The target is large ribosomal subunit protein mL53 from Monodopsidaceae, or possibly one domain of it: MGVRPLLRVSKAQATHLFRFITHVEISLNPWSEFRLASTREFWRAISVPRLRKANPKCVINVETHNKKVAPMVAVKYLDGSSQTFEPEKLDVVEIMSDIHQHAHVINAKYEDEGKELEA

The starting binder is an antibody Fv: VH: EVQLQESGPSLVKPSQTLSLTCSVTGVSVTDGELNWIRKFPGNKFEYMGYIDLLGEIRYNPSLKSRISFTRDTSKNQFYLKLNSVTTEDTATYYCAINTLEIWGAGTTVTVSS VL: DVVMTQSPVSLPVSLGDQASISCRSSQSLKTGFFKDKLHWFLQKPGQSPKLLIYKASDRDSGVPDRFSGSGSGTDFTFKISRVEAEDLGVYFCFQSLQHPYTFGGGTKLEIK

Modelled complex:
Amino acid sequence: MGVRPLLRVSKAQATHLFRFITHVEISLNPWSEFRLASTREFWRAISVPRLRKANPKCVINVETHNKKVAPMVAVKYLDGSSQTFEPEKLDVVEIMSDIHQHAHVINAKYEDEGKELEA
Amino acid sequence: EVQLQESGPSLVKPSQTLSLTCSVTGVSVTDGELNWIRKFPGNKFEYMGYIDLLGEIRYNPSLKSRISFTRDTSKNQFYLKLNSVTTEDTATYYCAINTLEIWGAGTTVTVSS
Amino acid sequence: DVVMTQSPVSLPVSLGDQASISCRSSQSLKTGFFKDKLHWFLQKPGQSPKLLIYKASDRDSGVPDRFSGSGSGTDFTFKISRVEAEDLGVYFCFQSLQHPYTFGGGTKLEIK
């Protein structure tokens, strides 16, 4: 029985693609009945020093609250586009794969136009 | 159902270390974002810092050479230590959870020689 | 640090009056996705602070609708449409966008 793979990227490629993200917003109630595993895992994944060093300008906002609402993850990209995720319904691998796919499209446009990322 | 209560000395001499305890009921100290805040005479608040859900600590830069946070999961307590206190550290100290939605009752600490 | 400037420092009122409190931040409190990270607290004598308004305009659970917040960016306003005795105390604005988080200097709402 096979599993259909999500987008695969190397660690170096994932680090480069993260440079196309301008904002990350995470909202969760840490004591809620909602499933929080993917939200916490996503938060850890984007907080590692490697990604912080690769994109120090990225604004990461995390809101913890006591309201009875499902967790949310939102990402805004260098081209002004954005994505919103429902982490209760997705695992972290699915969220990261979607982010990498979106950033990969933007990277391809930069390469096609001979455009460089600024430091 | 979530409650916080601060405890510790009410009087501390200059140059000593102030140690305060925040006792938490209704939730685990590892399941929330925990904050220390103090209120000076004259109604001025100072945010002292937090420990987040990942265990990462962020101190107010004005205090970072003197301040430390720790926690004890088995006792469900969150701790503040403030070294080398002066009379300017006289304040009511509060712990609070998340985006300051729930506060403890506060404990007043006087620093006097 | 983001400086939070509150005015007035003291606001004497009669019961039933409308009250208005201003808070100005030295930097924008916008987040890009969410509402501004500006919150309002009330501290009554002998009590701990209580959250009334979060993210500029959202009332916390159980807060009466006579309390409201408005504004964006750097200029924020807190209003009480009809002051009641239980509303007396010191009101503070607070920003949670940029560390270290900072409070306004407070506005004491008191009876004339």

Binder residues carry the prefix H: for the heavy chain or L: for the light chain and are numbered sequentially along each, while target residues have no prefix. All structures and binding outcomes here are computed, not measured.

The site spans a helix, a loop and a set of strands. H:D52, H:L53 and H:L54 in CDR-H2 lie against W43 on the helix, and H:V27, H:I97 and H:N98 gather around W31 in the loop. On the strands, L:F33 of CDR-L1 covers A74, V75, K76 and S82, and L:F34 rests on E25 and M72. Polar contacts run along the stretch from E63 to K67, including a salt bridge from L:K55 to E63. Each design is built on and compared with the baseline, the best design so far.

The H:L54→Y/L:T31→S variant, modelled in complex with the target, is seemingly a weaker binder than the start. H:L54 packs against W43 and R44, whereas L:T31 only grazes H23, E25 and N61. The variant cannot be placed on the target with confidence, so there are no new contacts to read. Tyrosine may be too bulky beside the helix, but the serine could also be responsible. Neither mutation is kept.

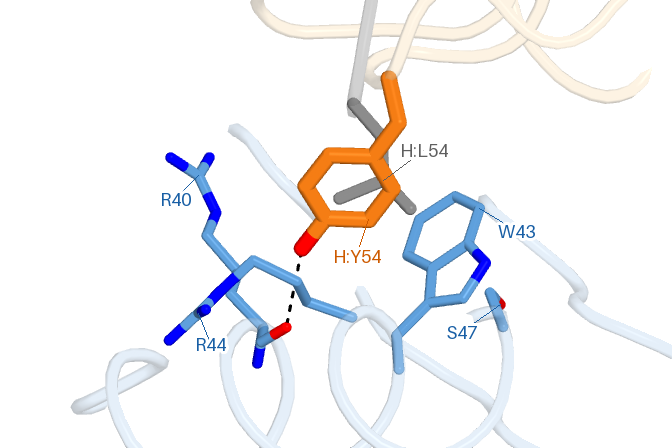
H:L54→Y beside target R40, W43, R44 and S47, with the old side chain in gray, the new one in orange and the target's residues in blue. Dashes in these pictures mark polar contacts in a single prediction; only those that persist from model to model count as bonds in the text.

In our computational screen, L:K37→S is predicted to strengthen binding. The CDR-L1 lysine hardly reaches E63, and the serine only brushes N61 and E63. The clearer change is nearby, where the backbones of L:G32, L:F33 and L:F34 gain hydrogen bonds to E25. Removing a long side chain plausibly lets the loop settle against the strand. This design becomes the baseline.

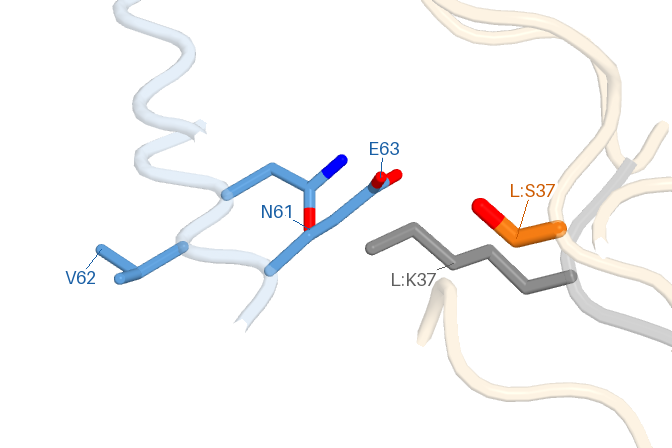
L:K37→S near target N61, V62 and E63.

Versus the baseline, the H:D52→G/L:Y54→H variant is predicted to be a much weaker binder. H:D52 lies against W43, and the framework residue L:Y54 against K67. No reliable complex emerges after the change. Glycine removes a side chain and may loosen CDR-H2, while histidine offers the lysine a smaller ring, but the two effects cannot be separated. The baseline stands.

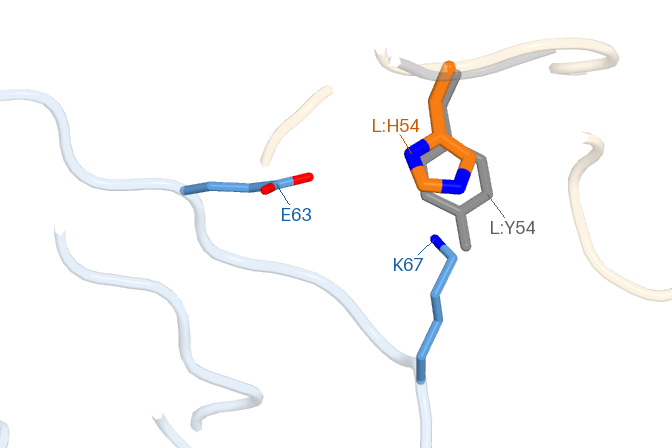
L:Y54→H with target E63 and K67.

The H:T99→S variant is set against the baseline, and its predicted binding is about the same. Both side chains offer a hydroxyl, and both hydrogen-bond to the backbone of T64, so the methyl group of this CDR-H3 threonine appears dispensable. A hydrogen bond from L:T31 to E25 disappears without evident cost. The threonine stays.

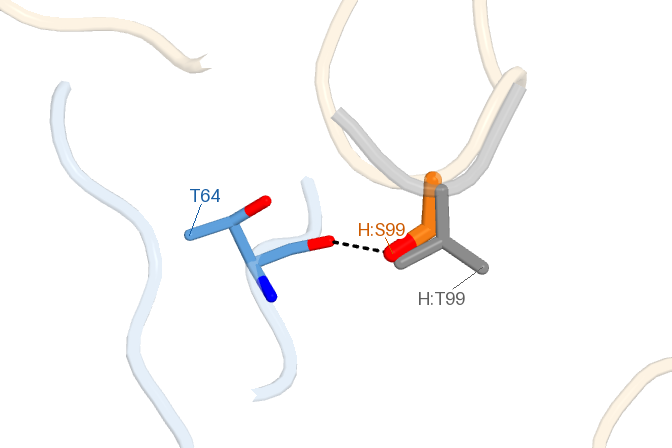
H:T99→S next to target T64.

Modelled with the target, the L:D60→G variant seems a weaker binder. The CDR-L2 aspartate forms a salt bridge with K67, and glycine makes no lasting contact in its place. Since this is the only mutation, the lost charge pair is the likeliest explanation, although added backbone flexibility could contribute. The aspartate is retained.

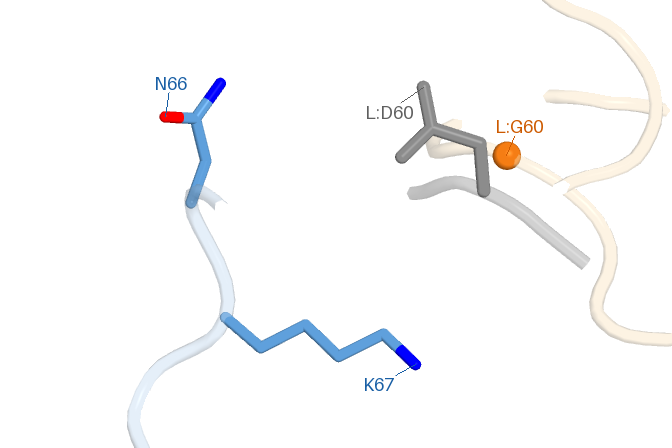
L:D60→G near target N66 and K67.

Our screen predicts that H:L54→W/L:R59→W weakens binding greatly. The first mutation replaces the leucine on W43 and R44, and the second a CDR-L2 arginine with no steady hold on the target. The model finds no convincing placement for the variant. Another large ring at H:54 makes crowding a reasonable suspicion, though losing the arginine might disturb the antibody itself. Both mutations are dropped.

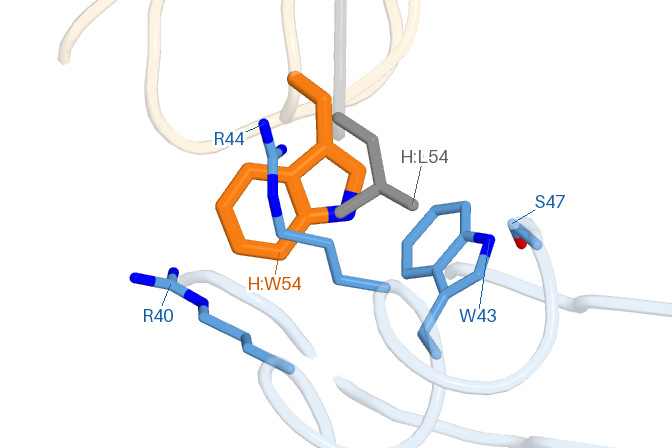
H:L54→W beside target R40, W43, R44 and S47.

Compared with the baseline, the H:D31→N/H:E33→Q variant is probably the stronger binder in the model. Both mutations turn a CDR-H1 acid into its neutral amide. H:D31 only skims P30 and W31 in the baseline, but the asparagine packs on P30 and hydrogen-bonds to its backbone and to R40, while its own backbone bonds to W31. An amide can donate to a backbone carbonyl, which a carboxylate cannot. Position H:33 barely meets T64 either way, and H:N98 loses its packing on W31. The new contacts center on H:N31, but the gain belongs to the pair, and both enter the baseline.

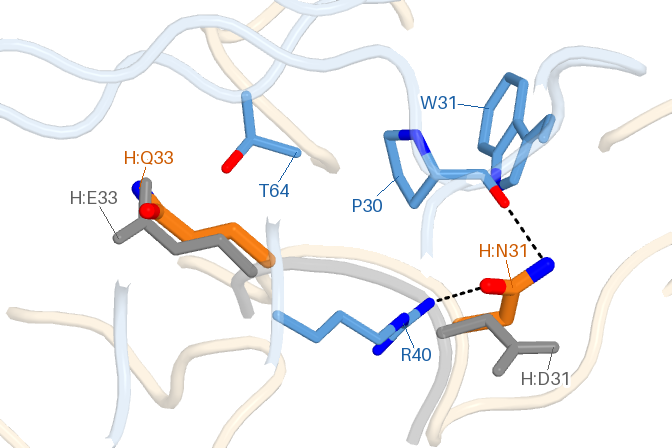
H:D31→N/H:E33→Q with target P30, W31, R40 and T64.

When the H:V27→I/L:F33→L variant is set against this baseline, its predicted binding is inferior. Isoleucine packs on W31 as valine does. The leucine keeps the backbone hydrogen bond to E25 and still covers A74, V75, K76 and S82, but no longer packs on E25, while L:F34 picks up A74. A flat ring may cover this sheet better than a branched chain, though the isoleucine could share the blame. Neither is carried forward.

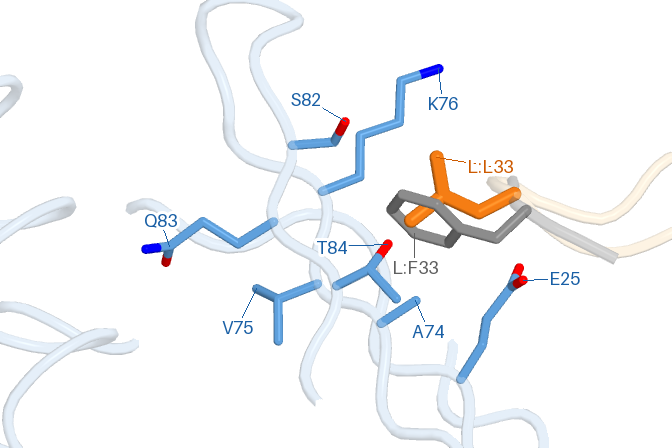
L:F33→L over target E25, A74, V75, K76 and S82.

The H:N98→I/L:G32→A variant, modelled on the target, is seemingly a far stronger binder. H:N98 packs on T64 and H65, and isoleucine adds a hydrophobic contact with W31. Alanine preserves the glycine's backbone hydrogen bond to E25 and puts a methyl group against H23, perhaps also stiffening CDR-L1. The gain comes even though H:T99 and H:E101 lose hydrogen bonds to the backbone of T64 and N66, and L:K55 stops packing on E63. Both mutations join the baseline.

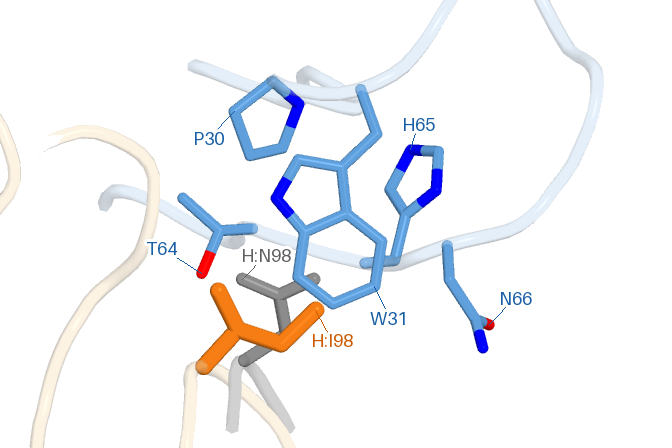
H:N98→I among target P30, W31, T64, H65 and N66.

In the screen, H:N31→D/H:I98→N is predicted to leave binding about unchanged. These mutations restore two starting residues. The aspartate gives up the contacts with P30 but forms a salt bridge with R40. The asparagine packs on W31, T64 and H65 as isoleucine does and hydrogen-bonds to N66, and the lost bonds from H:T99 and H:E101 return. Unless the two reversions offset each other, neither H:N31 nor H:I98 is essential, which points indirectly to their partners, L:A32 and perhaps H:Q33, as sources of the earlier gains. The baseline is unchanged.

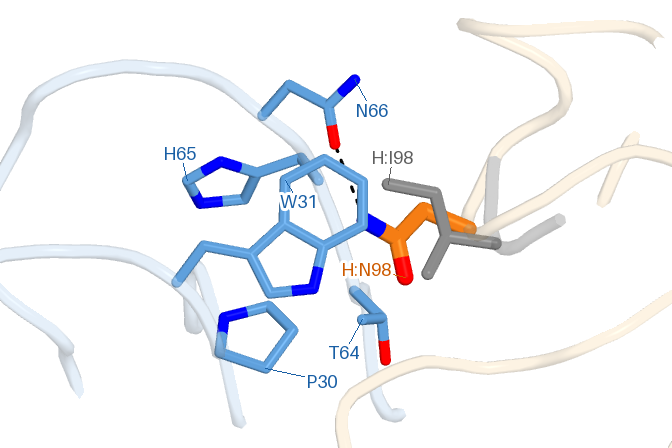
H:I98→N among target P30, W31, T64, H65 and N66.

Relative to the baseline, the H:V27→W/H:L54→W variant is expected to bind far more weakly. Tryptophans replace the compact residues that meet W31 and the W43 and R44 pair, and no trustworthy complex results. Every aromatic tried at H:54 has now had this effect, which suggests limited room there, although each came with another mutation. Both tryptophans are discarded.

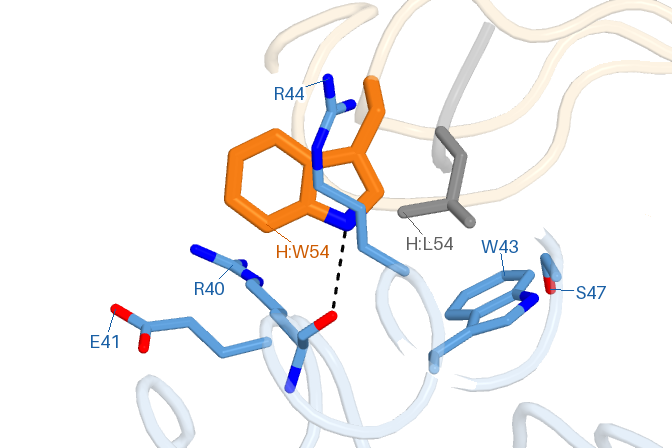
H:L54→W beside target R40, E41, W43, R44 and S47.

The H:L53→W/H:I97→Y variant is measured against the baseline computationally, and its predicted binding is far inferior. H:L53 sits on P30 and W43. Tryptophan keeps W43 and reaches L28, L36 and R40 but leaves P30, as does the packing from H:N31. Tyrosine contacts W31 just as H:I97 does. Touching more residues need not mean a better fit, and one or both rings may push the heavy chain off its seat by the target loop. The baseline holds.

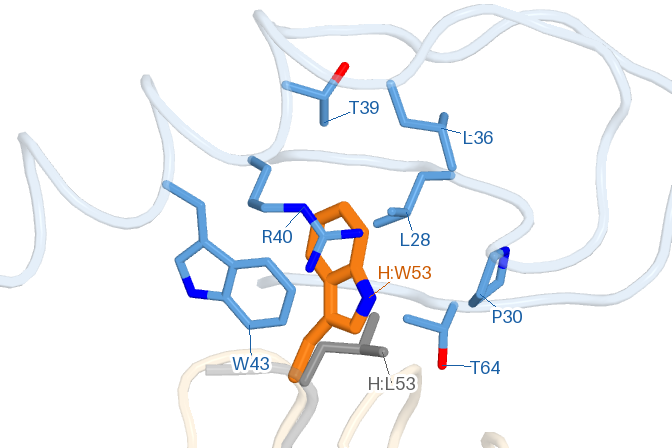
H:L53→W with target L28, P30, L36, R40 and W43.

In the modelled complex, the L:T31→I/L:L97→F variant appears to be a much weaker binder. The threonine lightly touches E25, N61 and E63, while isoleucine packs on E25, bringing a nonpolar group against an acid. Position L:97 in CDR-L3 has no steady target contact as either residue. Farther away, H:N31 loses its packing and hydrogen bond with P30, and H:T99 gains a bond to T64. These shifts do not clearly explain so large a drop. Neither mutation is kept.

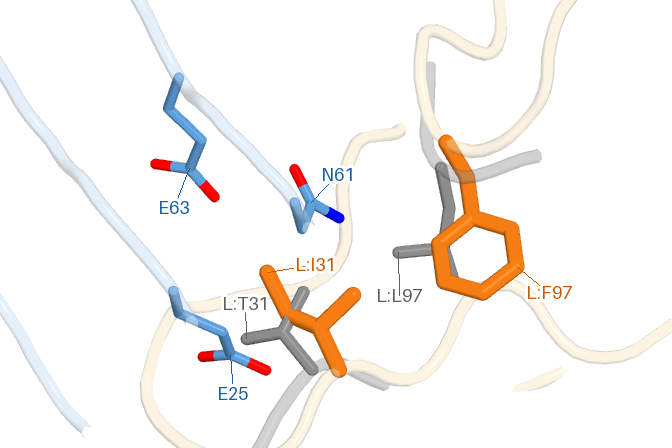
L:T31→I/L:L97→F with target E25, N61 and E63.

Our screen predicts that L:S37→R weakens binding. Arginine packs on E63, which serine only grazes, but forms no salt bridge with it. L:K55 also packs onto E63, while L:F34 loses that contact. Serine has now outperformed both lysine and arginine, suggesting that a long, positive side chain intrudes on CDR-L1 and its neighbor L:K55 despite the nearby acid. The serine stays.

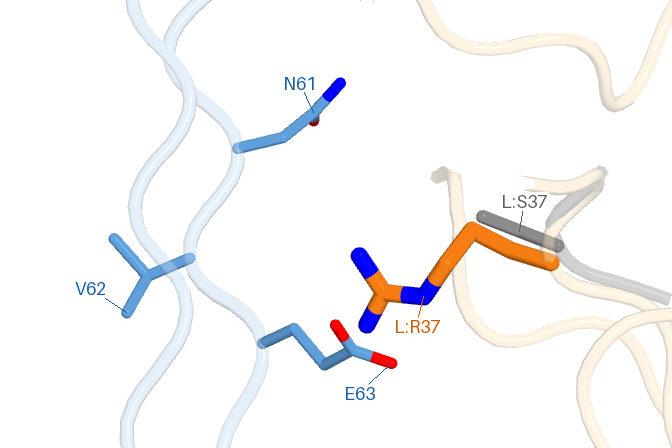
L:S37→R near target N61, V62 and E63.

Versus the baseline, the H:I102→V/L:L97→N variant is probably the weaker binder by prediction. H:I102 in CDR-H3 packs on W31, and valine, one carbon shorter, loses that contact. Position L:97 again stays clear of the target, and L:T31 gains a hydrogen bond to E25. Thinner packing around W31 is a plausible cause, though the asparagine may act indirectly. Both mutations are dropped.

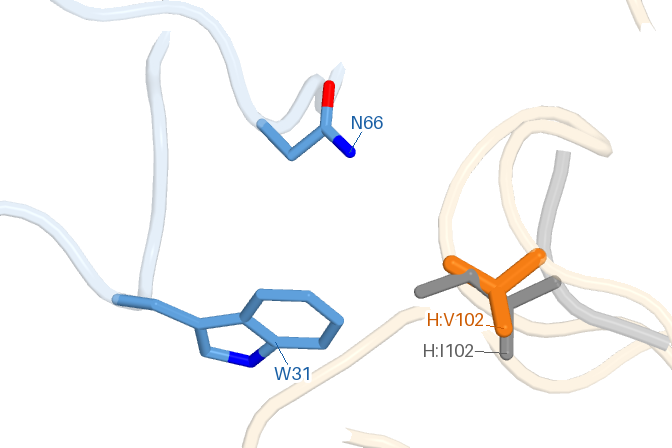
H:I102→V near target W31 and N66.

The best design overall carries H:D31→N/H:E33→Q/H:N98→I/L:G32→A/L:K37→S. It is predicted to bind far better than the start, with a confidently modelled interface.

Its sequence is: VH: EVQLQESGPSLVKPSQTLSLTCSVTGVSVTNGQLNWIRKFPGNKFEYMGYIDLLGEIRYNPSLKSRISFTRDTSKNQFYLKLNSVTTEDTATYYCAIITLEIWGAGTTVTVSS VL: DVVMTQSPVSLPVSLGDQASISCRSSQSLKTAFFKDSLHWFLQKPGQSPKLLIYKASDRDSGVPDRFSGSGSGTDFTFKISRVEAEDLGVYFCFQSLQHPYTFGGGTKLEIK

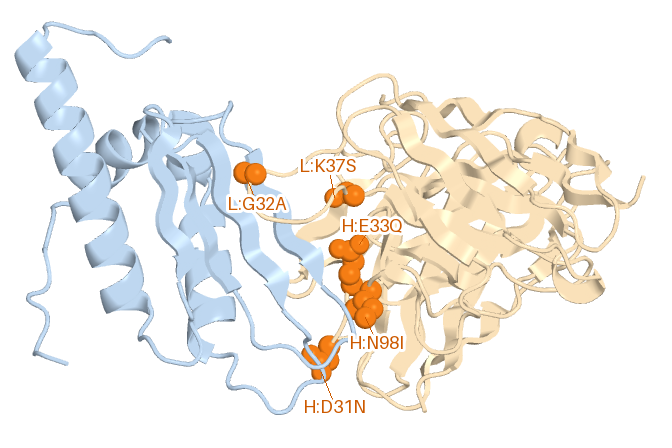
The whole final complex, with the target in pale blue, the binder in pale orange and the side chains that differ from the start as orange spheres.

On the heavy chain, the predictions favor aliphatic side chains around the target's two tryptophans. H:V2, H:V27, H:I97 and H:I102 surround W31, while H:L53 and H:L54 join H:D52 against W43. There appears to be some latitude at H:31 for asparagine or aspartate, at H:98 for isoleucine or asparagine, and at H:99 for either small hydroxyl residue.

On the light chain, they favor a CDR-L1 whose backbone bonds to E25, with alanine at L:32 against H23, phenylalanines at L:33 and L:34 on the strands, and a small residue at L:37. The charge pair between L:D60 and K67 is worth preserving, and the favored design also keeps L:Y54 on K67 and pairs L:K55 with E63 and H:E101 with K67.

The clearest things to avoid are a long basic residue at L:37 and loss of the acid at L:60, each tested alone. Evidence from paired mutations also argues against large aromatics at H:27, H:53, H:54 and H:97, and against trimming H:D52, H:I102, L:F33 or L:Y54.